A minibinder against a fimbrial-type adhesion domain

The starting design was a 71-residue minibinder that laid its first strand between two strands of its target, a fimbrial-type adhesion domain-containing protein. Every structure and binding effect described here was computed, and none was measured.

Target sequence: MLKRTVNLSFWLAASVWFPAPASAEDNMYFSGTLVNEPCVLALEDELIELDFKSVVEKELYLNGRTRGRPITLRLQNCQLGTGKSKVNLSFNGLESSEPPGLLMIQSADVHGLLVGLETSSGKPLALNKTHDMGAMIKGDNLIAFNAYLQGNTQALVNKSIGVGAFQSTMSFTISYE

Starting design: MTRNYFIALFNGEISARRLDDDTVELTFHGPRPTRLIGRRSERDDRYYAYDEATGSPSVISARKVEALLAA

Binder residues 5 to 11 made backbone hydrogen bonds along target residues E46 to F52 on one side and F166 to F172 on the other. The binder's I7 reached into a hydrophobic cluster of target residues I48, I71, F91, F145, M170 and F172, while its L9 lay against the target's L50, F52 and V115. Each design was made from the best one so far, called the reference, and compared with it.

1. L9Y with F10R ranked far lower than the starting design. Binder L9 had nestled among hydrophobic side chains and F10 had rested on target E49, D51 and Q167, but the variant could not be placed reliably. A larger, more polar tyrosine may have fitted the leucine's site poorly, though neither substitution was tested alone.

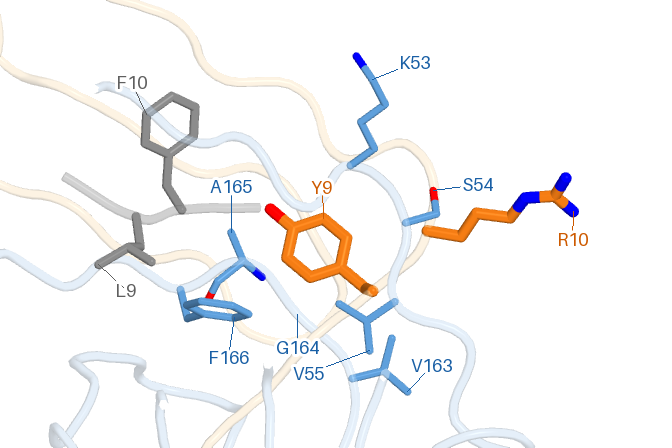
L9Y and F10R laid onto the reference pose, with old side chains gray, new ones orange and target residues, including K53, V55 and F166, blue. These views use one predicted model apiece and draw its polar contacts as dashes; only those that persist from model to model count as bonds in the text.

2. R3H was predicted to be tolerated, ranking about level with the reference, and was not kept. Neither arginine nor histidine held a steady contact with the target from this loop position, which probably explained the indifference.

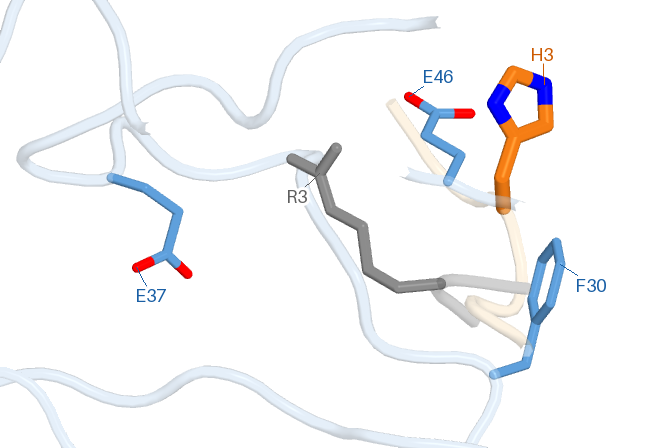
R3H with target residues F30, E37 and E46.

3. The pair R46E and S58A underperformed severely in silico. Binder R46 had hydrogen-bonded to the backbone of target E46 and leaned on L47, while binder S58 had bonded to target Q167. No dependable pose remained. Glutamate may have been repelled by the acidic E46, but the missing serine hydroxyl could also have mattered.

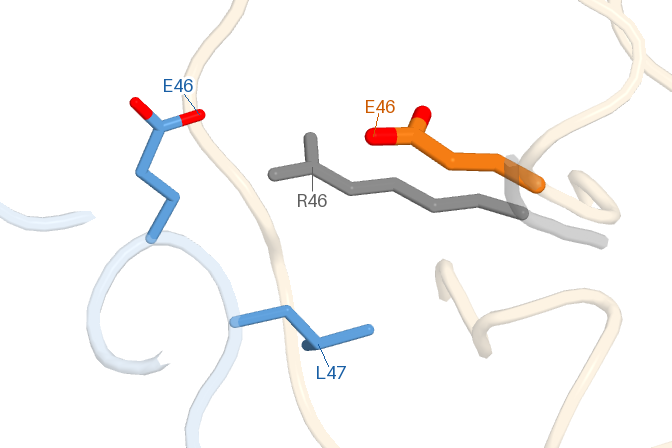
R46E laid onto the reference pose, with target E46 and L47.

4. F28K ranked lower. On the binder's third strand, phenylalanine had covered target A165 and Q167, whereas lysine only grazed them and Q106. Hydrogen bonds from binder D51 to target Q106 and from binder V59 to target T169 also disappeared, suggesting that the ring helped seat this flank.

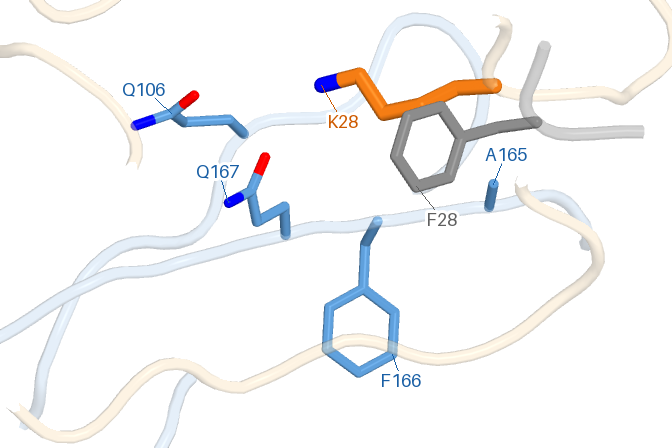
F28K with target Q106, A165 and Q167.

5. On its own, F10M was predicted to be highly damaging. The phenylalanine had paired its backbone with target L50 and F52 and laid its ring against E49, D51 and Q167. With methionine, no convincing complex emerged. The side chain evidently mattered, although the contacts did not explain so large a loss.

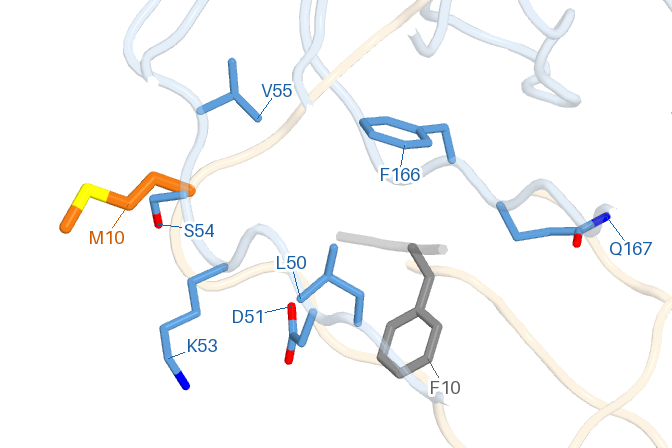
F10M laid onto the reference pose, with target L50, D51, F166 and Q167.

6. F10K with P57F outperformed the reference in silico, and both were carried forward. Binder K10 preserved the backbone pairing and added a salt bridge to target D51. On the sixth strand, proline had merely brushed target T169, but phenylalanine lay against both T169 and W17 and made a backbone hydrogen bond to T169. A few contacts elsewhere were lost. Either the complementary charge or the replacement of proline, which lacks a backbone NH, could have brought the gain.

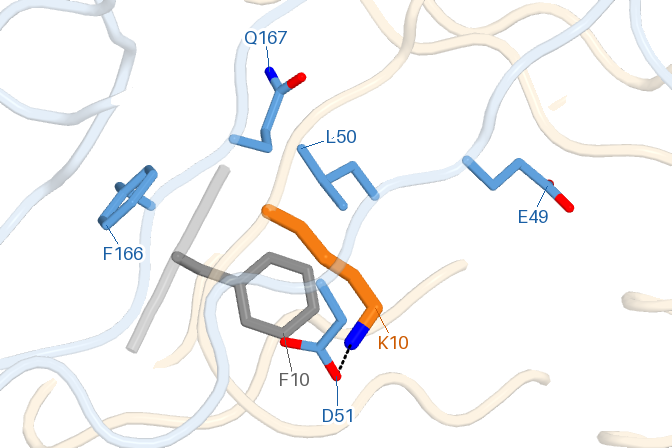
F10K with target E49, D51 and Q167.

7. Y5R and F6Y together ranked higher and became the reference. Binder R5 kept the contacts with target L41, E46 and F172 but not I174, and Y6 lay on target T169 and S171 as phenylalanine had. Hydrogen bonds seen in the starting design returned between binder H29, T54 and S61 and target A165, Q106 and E49, respectively. A positive charge beside target E46 plausibly helped, but its effect could not be separated from that of the new hydroxyl.

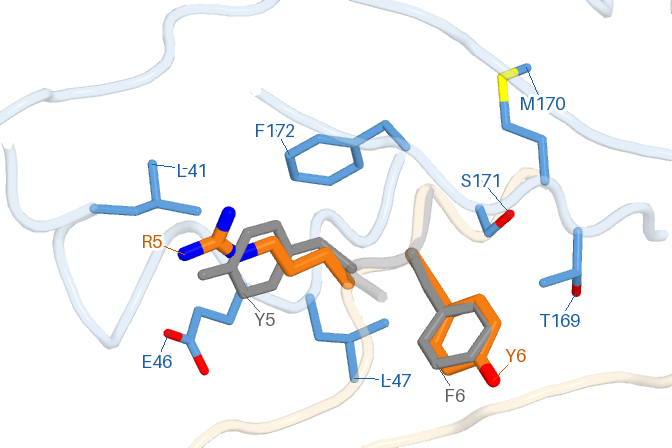
Y5R and F6Y with target L41, E46, T169, S171 and F172.

8. R46M underperformed in silico. From the fifth strand, methionine still touched target L47, but it could not replace arginine's hydrogen bond to the backbone of target E46. Binder T54 also lost its bond to target Q106, while binder V59 gained contact with target T169. Hydrophobic contact alone seemed a poor substitute for a positive side chain near this acidic edge.

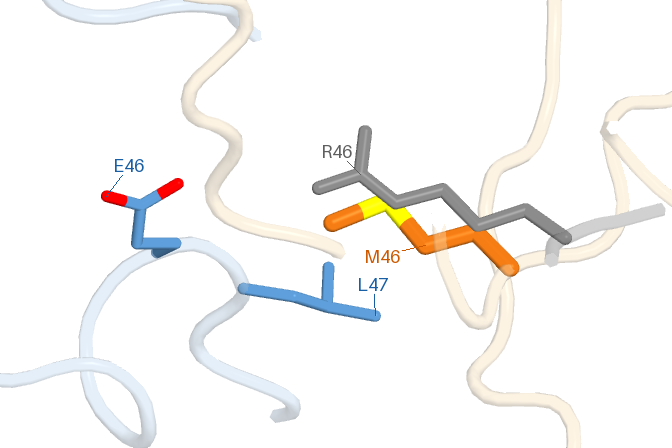
R46M with target E46 and L47.

9. Combining R5K with K64Y sent the design far lower in rank. Binder K5 reproduced arginine's contacts. In the binder's helix, K64 had formed a salt bridge with target E49, which tyrosine exchanged for a hydrogen bond and contact with target L47. The bond from binder T54 to target Q106 was lost too. Removing the charge pair was a plausible cause, though R5K could not be excluded.

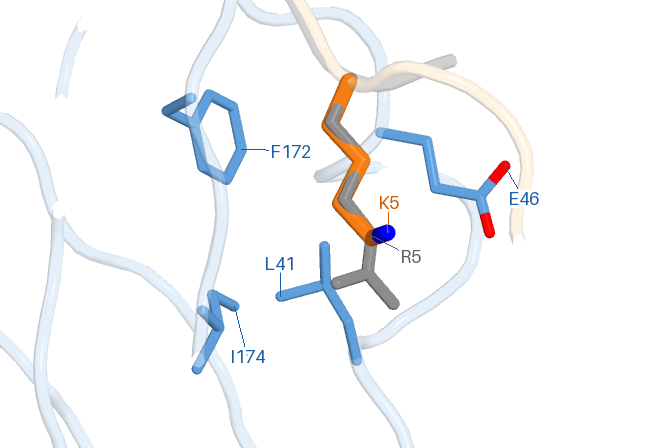
R5K with target L41, E46, F172 and I174.

10. N11G was predicted to be advantageous and was adopted into the reference. At the end of the first strand, glycine gave up asparagine's hydrogen bond to target G164 and its packing against F166, yet kept the backbone pairing with F166. Binder G12 gained a backbone bond to target K53. Glycine's flexibility may have let the pairing extend, outweighing the loss of binder K10's salt bridge and binder R46's bond to target E46.

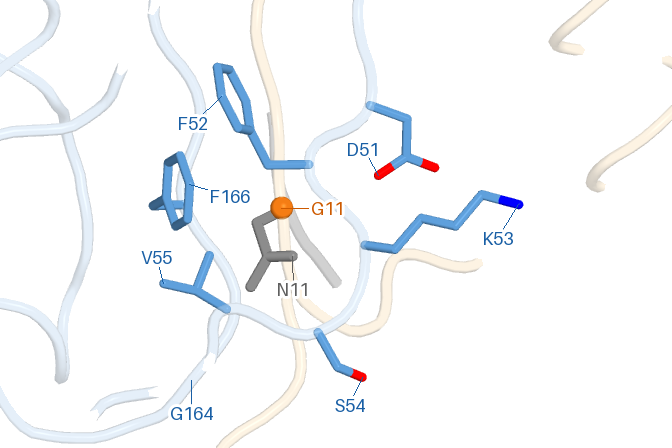
N11G with target F52, K53, G164 and F166.

11. The design carrying R5H and Y6F ranked far lower. Both binder positions had paired with the target backbone, R5 at F172 and Y6 at E46 and I48, but the variant's placement was uncertain. Since phenylalanine had served at position 6 earlier, suspicion fell on the shorter, mostly neutral histidine, without proof.

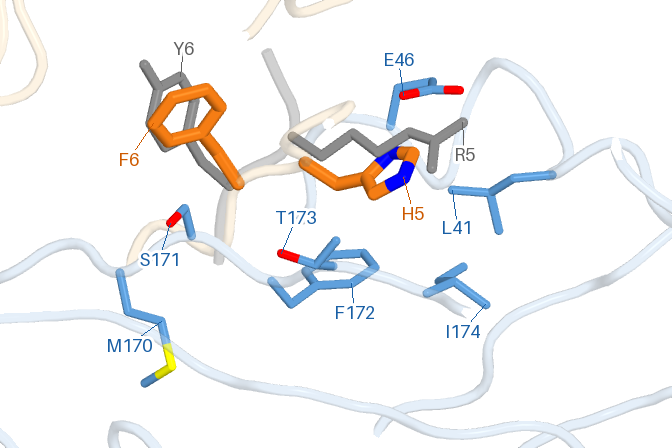
R5H and Y6F with target L41, E46, S171 and F172.

12. A8L with K10L underperformed by a wide margin in silico. Binder A8 had paired with target I48 and L50 through its backbone, and binder K10 had lain against target D51. The double leucine variant found no trustworthy pose. Crowding at position 8, a hydrophobic side chain beside the aspartate, or both may have disturbed the strand.

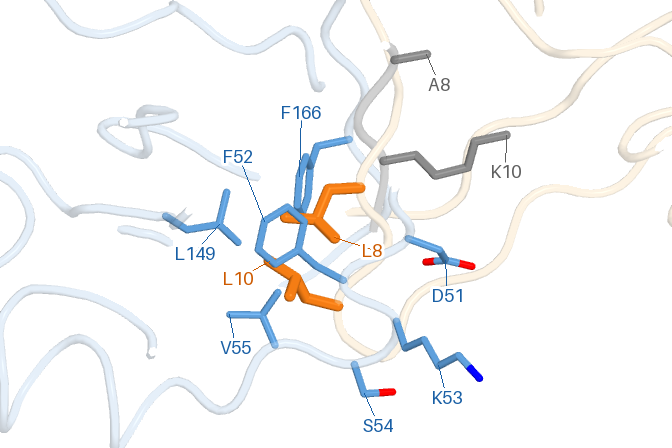
A8L and K10L laid onto the reference pose, with target D51, F52, K53 and F166.

13. R5I plus R32W was predicted to be severely damaging. Binder R5 had lain beside target E46, and R32, in a binder loop, had bonded to the backbone of target A108 and formed a salt bridge with D109. No clear binding arrangement survived. Each substitution removed a positive charge next to an acidic residue, so either might have been responsible.

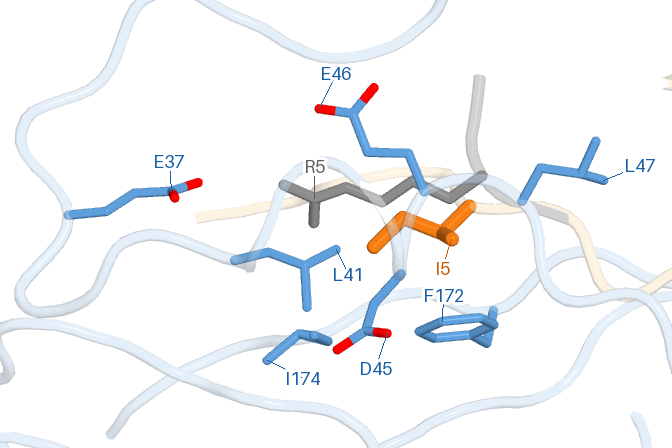
R5I with target L41, E46 and F172.

14. T2Y and R3Y left the rank essentially unchanged and were not retained. Near the binder's amino terminus, T2 had lacked a steady partner, and Y2 only skimmed target E37. Binder Y3 traded arginine's salt bridge with target E46 for contact with L43. As with R3H, this end seemed to contribute little.

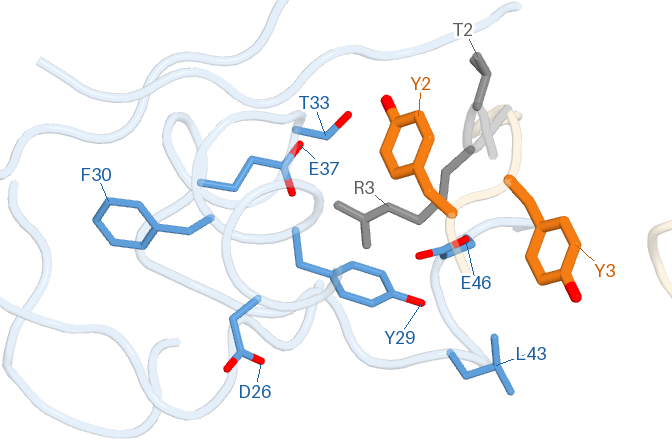
T2Y and R3Y with target E37, L43 and E46.

15. With I14M and R32E, the design ranked lower. On the binder's second strand, M14 lost isoleucine's faint contact with target A165 and F166. Binder E32 kept the backbone bond to target D109, but lost contact with A108 and replaced the salt bridge with neighbouring negative charges. Repulsion seemed the likelier cause, though it was not isolated. Restored polar contacts at binder K10 and R46 did not compensate.

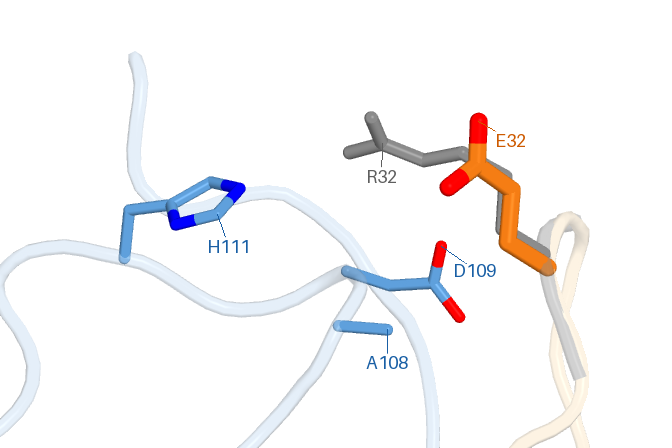
R32E with target A108, D109 and H111.

16. A8V together with G30A underperformed in silico. Binder V8 kept its backbone pairing and added contact with target T169, while A30, in a binder loop, pressed more closely on target D109. Binder S56 and F57 gained hydrogen bonds, but binder R32 no longer rested against target A108. With so much apparently gained, the contacts did not readily explain the decline.

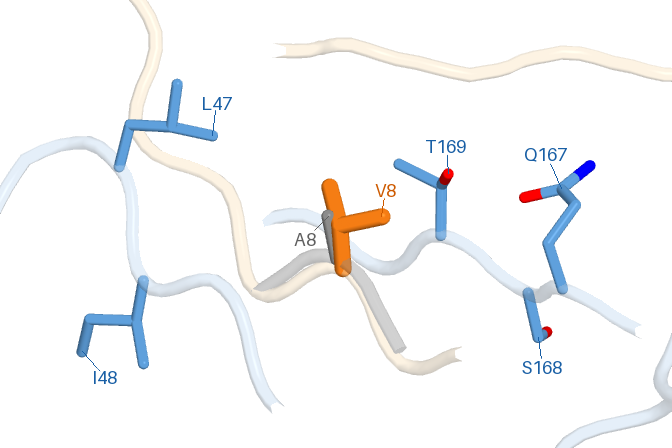
A8V with target L47, I48 and T169.

The best design overall was design 10, which carried Y5R, F6Y, F10K, N11G and P57F. It ranked far higher than the starting design, and its interface was predicted with confidence.

Final design: MTRNRYIALKGGEISARRLDDDTVELTFHGPRPTRLIGRRSERDDRYYAYDEATGSFSVISARKVEALLAA

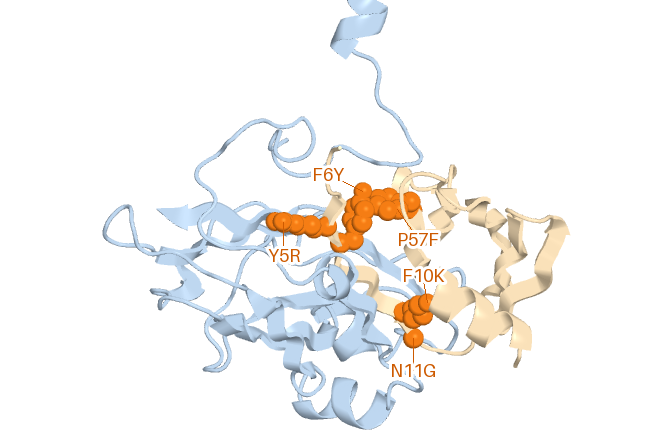
The whole final complex, with the target pale blue, the binder pale orange and side chains that differ from the start as orange spheres.

For this target, the predictions favored a binder strand paired along both edges, with hydrophobic I7 and L9 facing the target's core, although I7 was never varied. Along that strand they favored arginine at 5, an aromatic ring at 6, a small alanine at 8, lysine at 10 and glycine at 11. Only the glycine's benefit was shown by a single substitution. Around the strand, they favored binder F28 against target A165 and Q167, binder F57 against target T169, and positive side chains at binder positions 32, 46 and 64, near target D109, E46 and E49.

Binder positions 2 and 3 appeared permissive. The clearest things to avoid were methionine at 10 or 46 and lysine at 28. On the weaker evidence of paired substitutions, the predictions also disfavored extra bulk at 8 or 9, replacing the arginine at 5, and removing or reversing the positive charge at 32, or removing it at 64.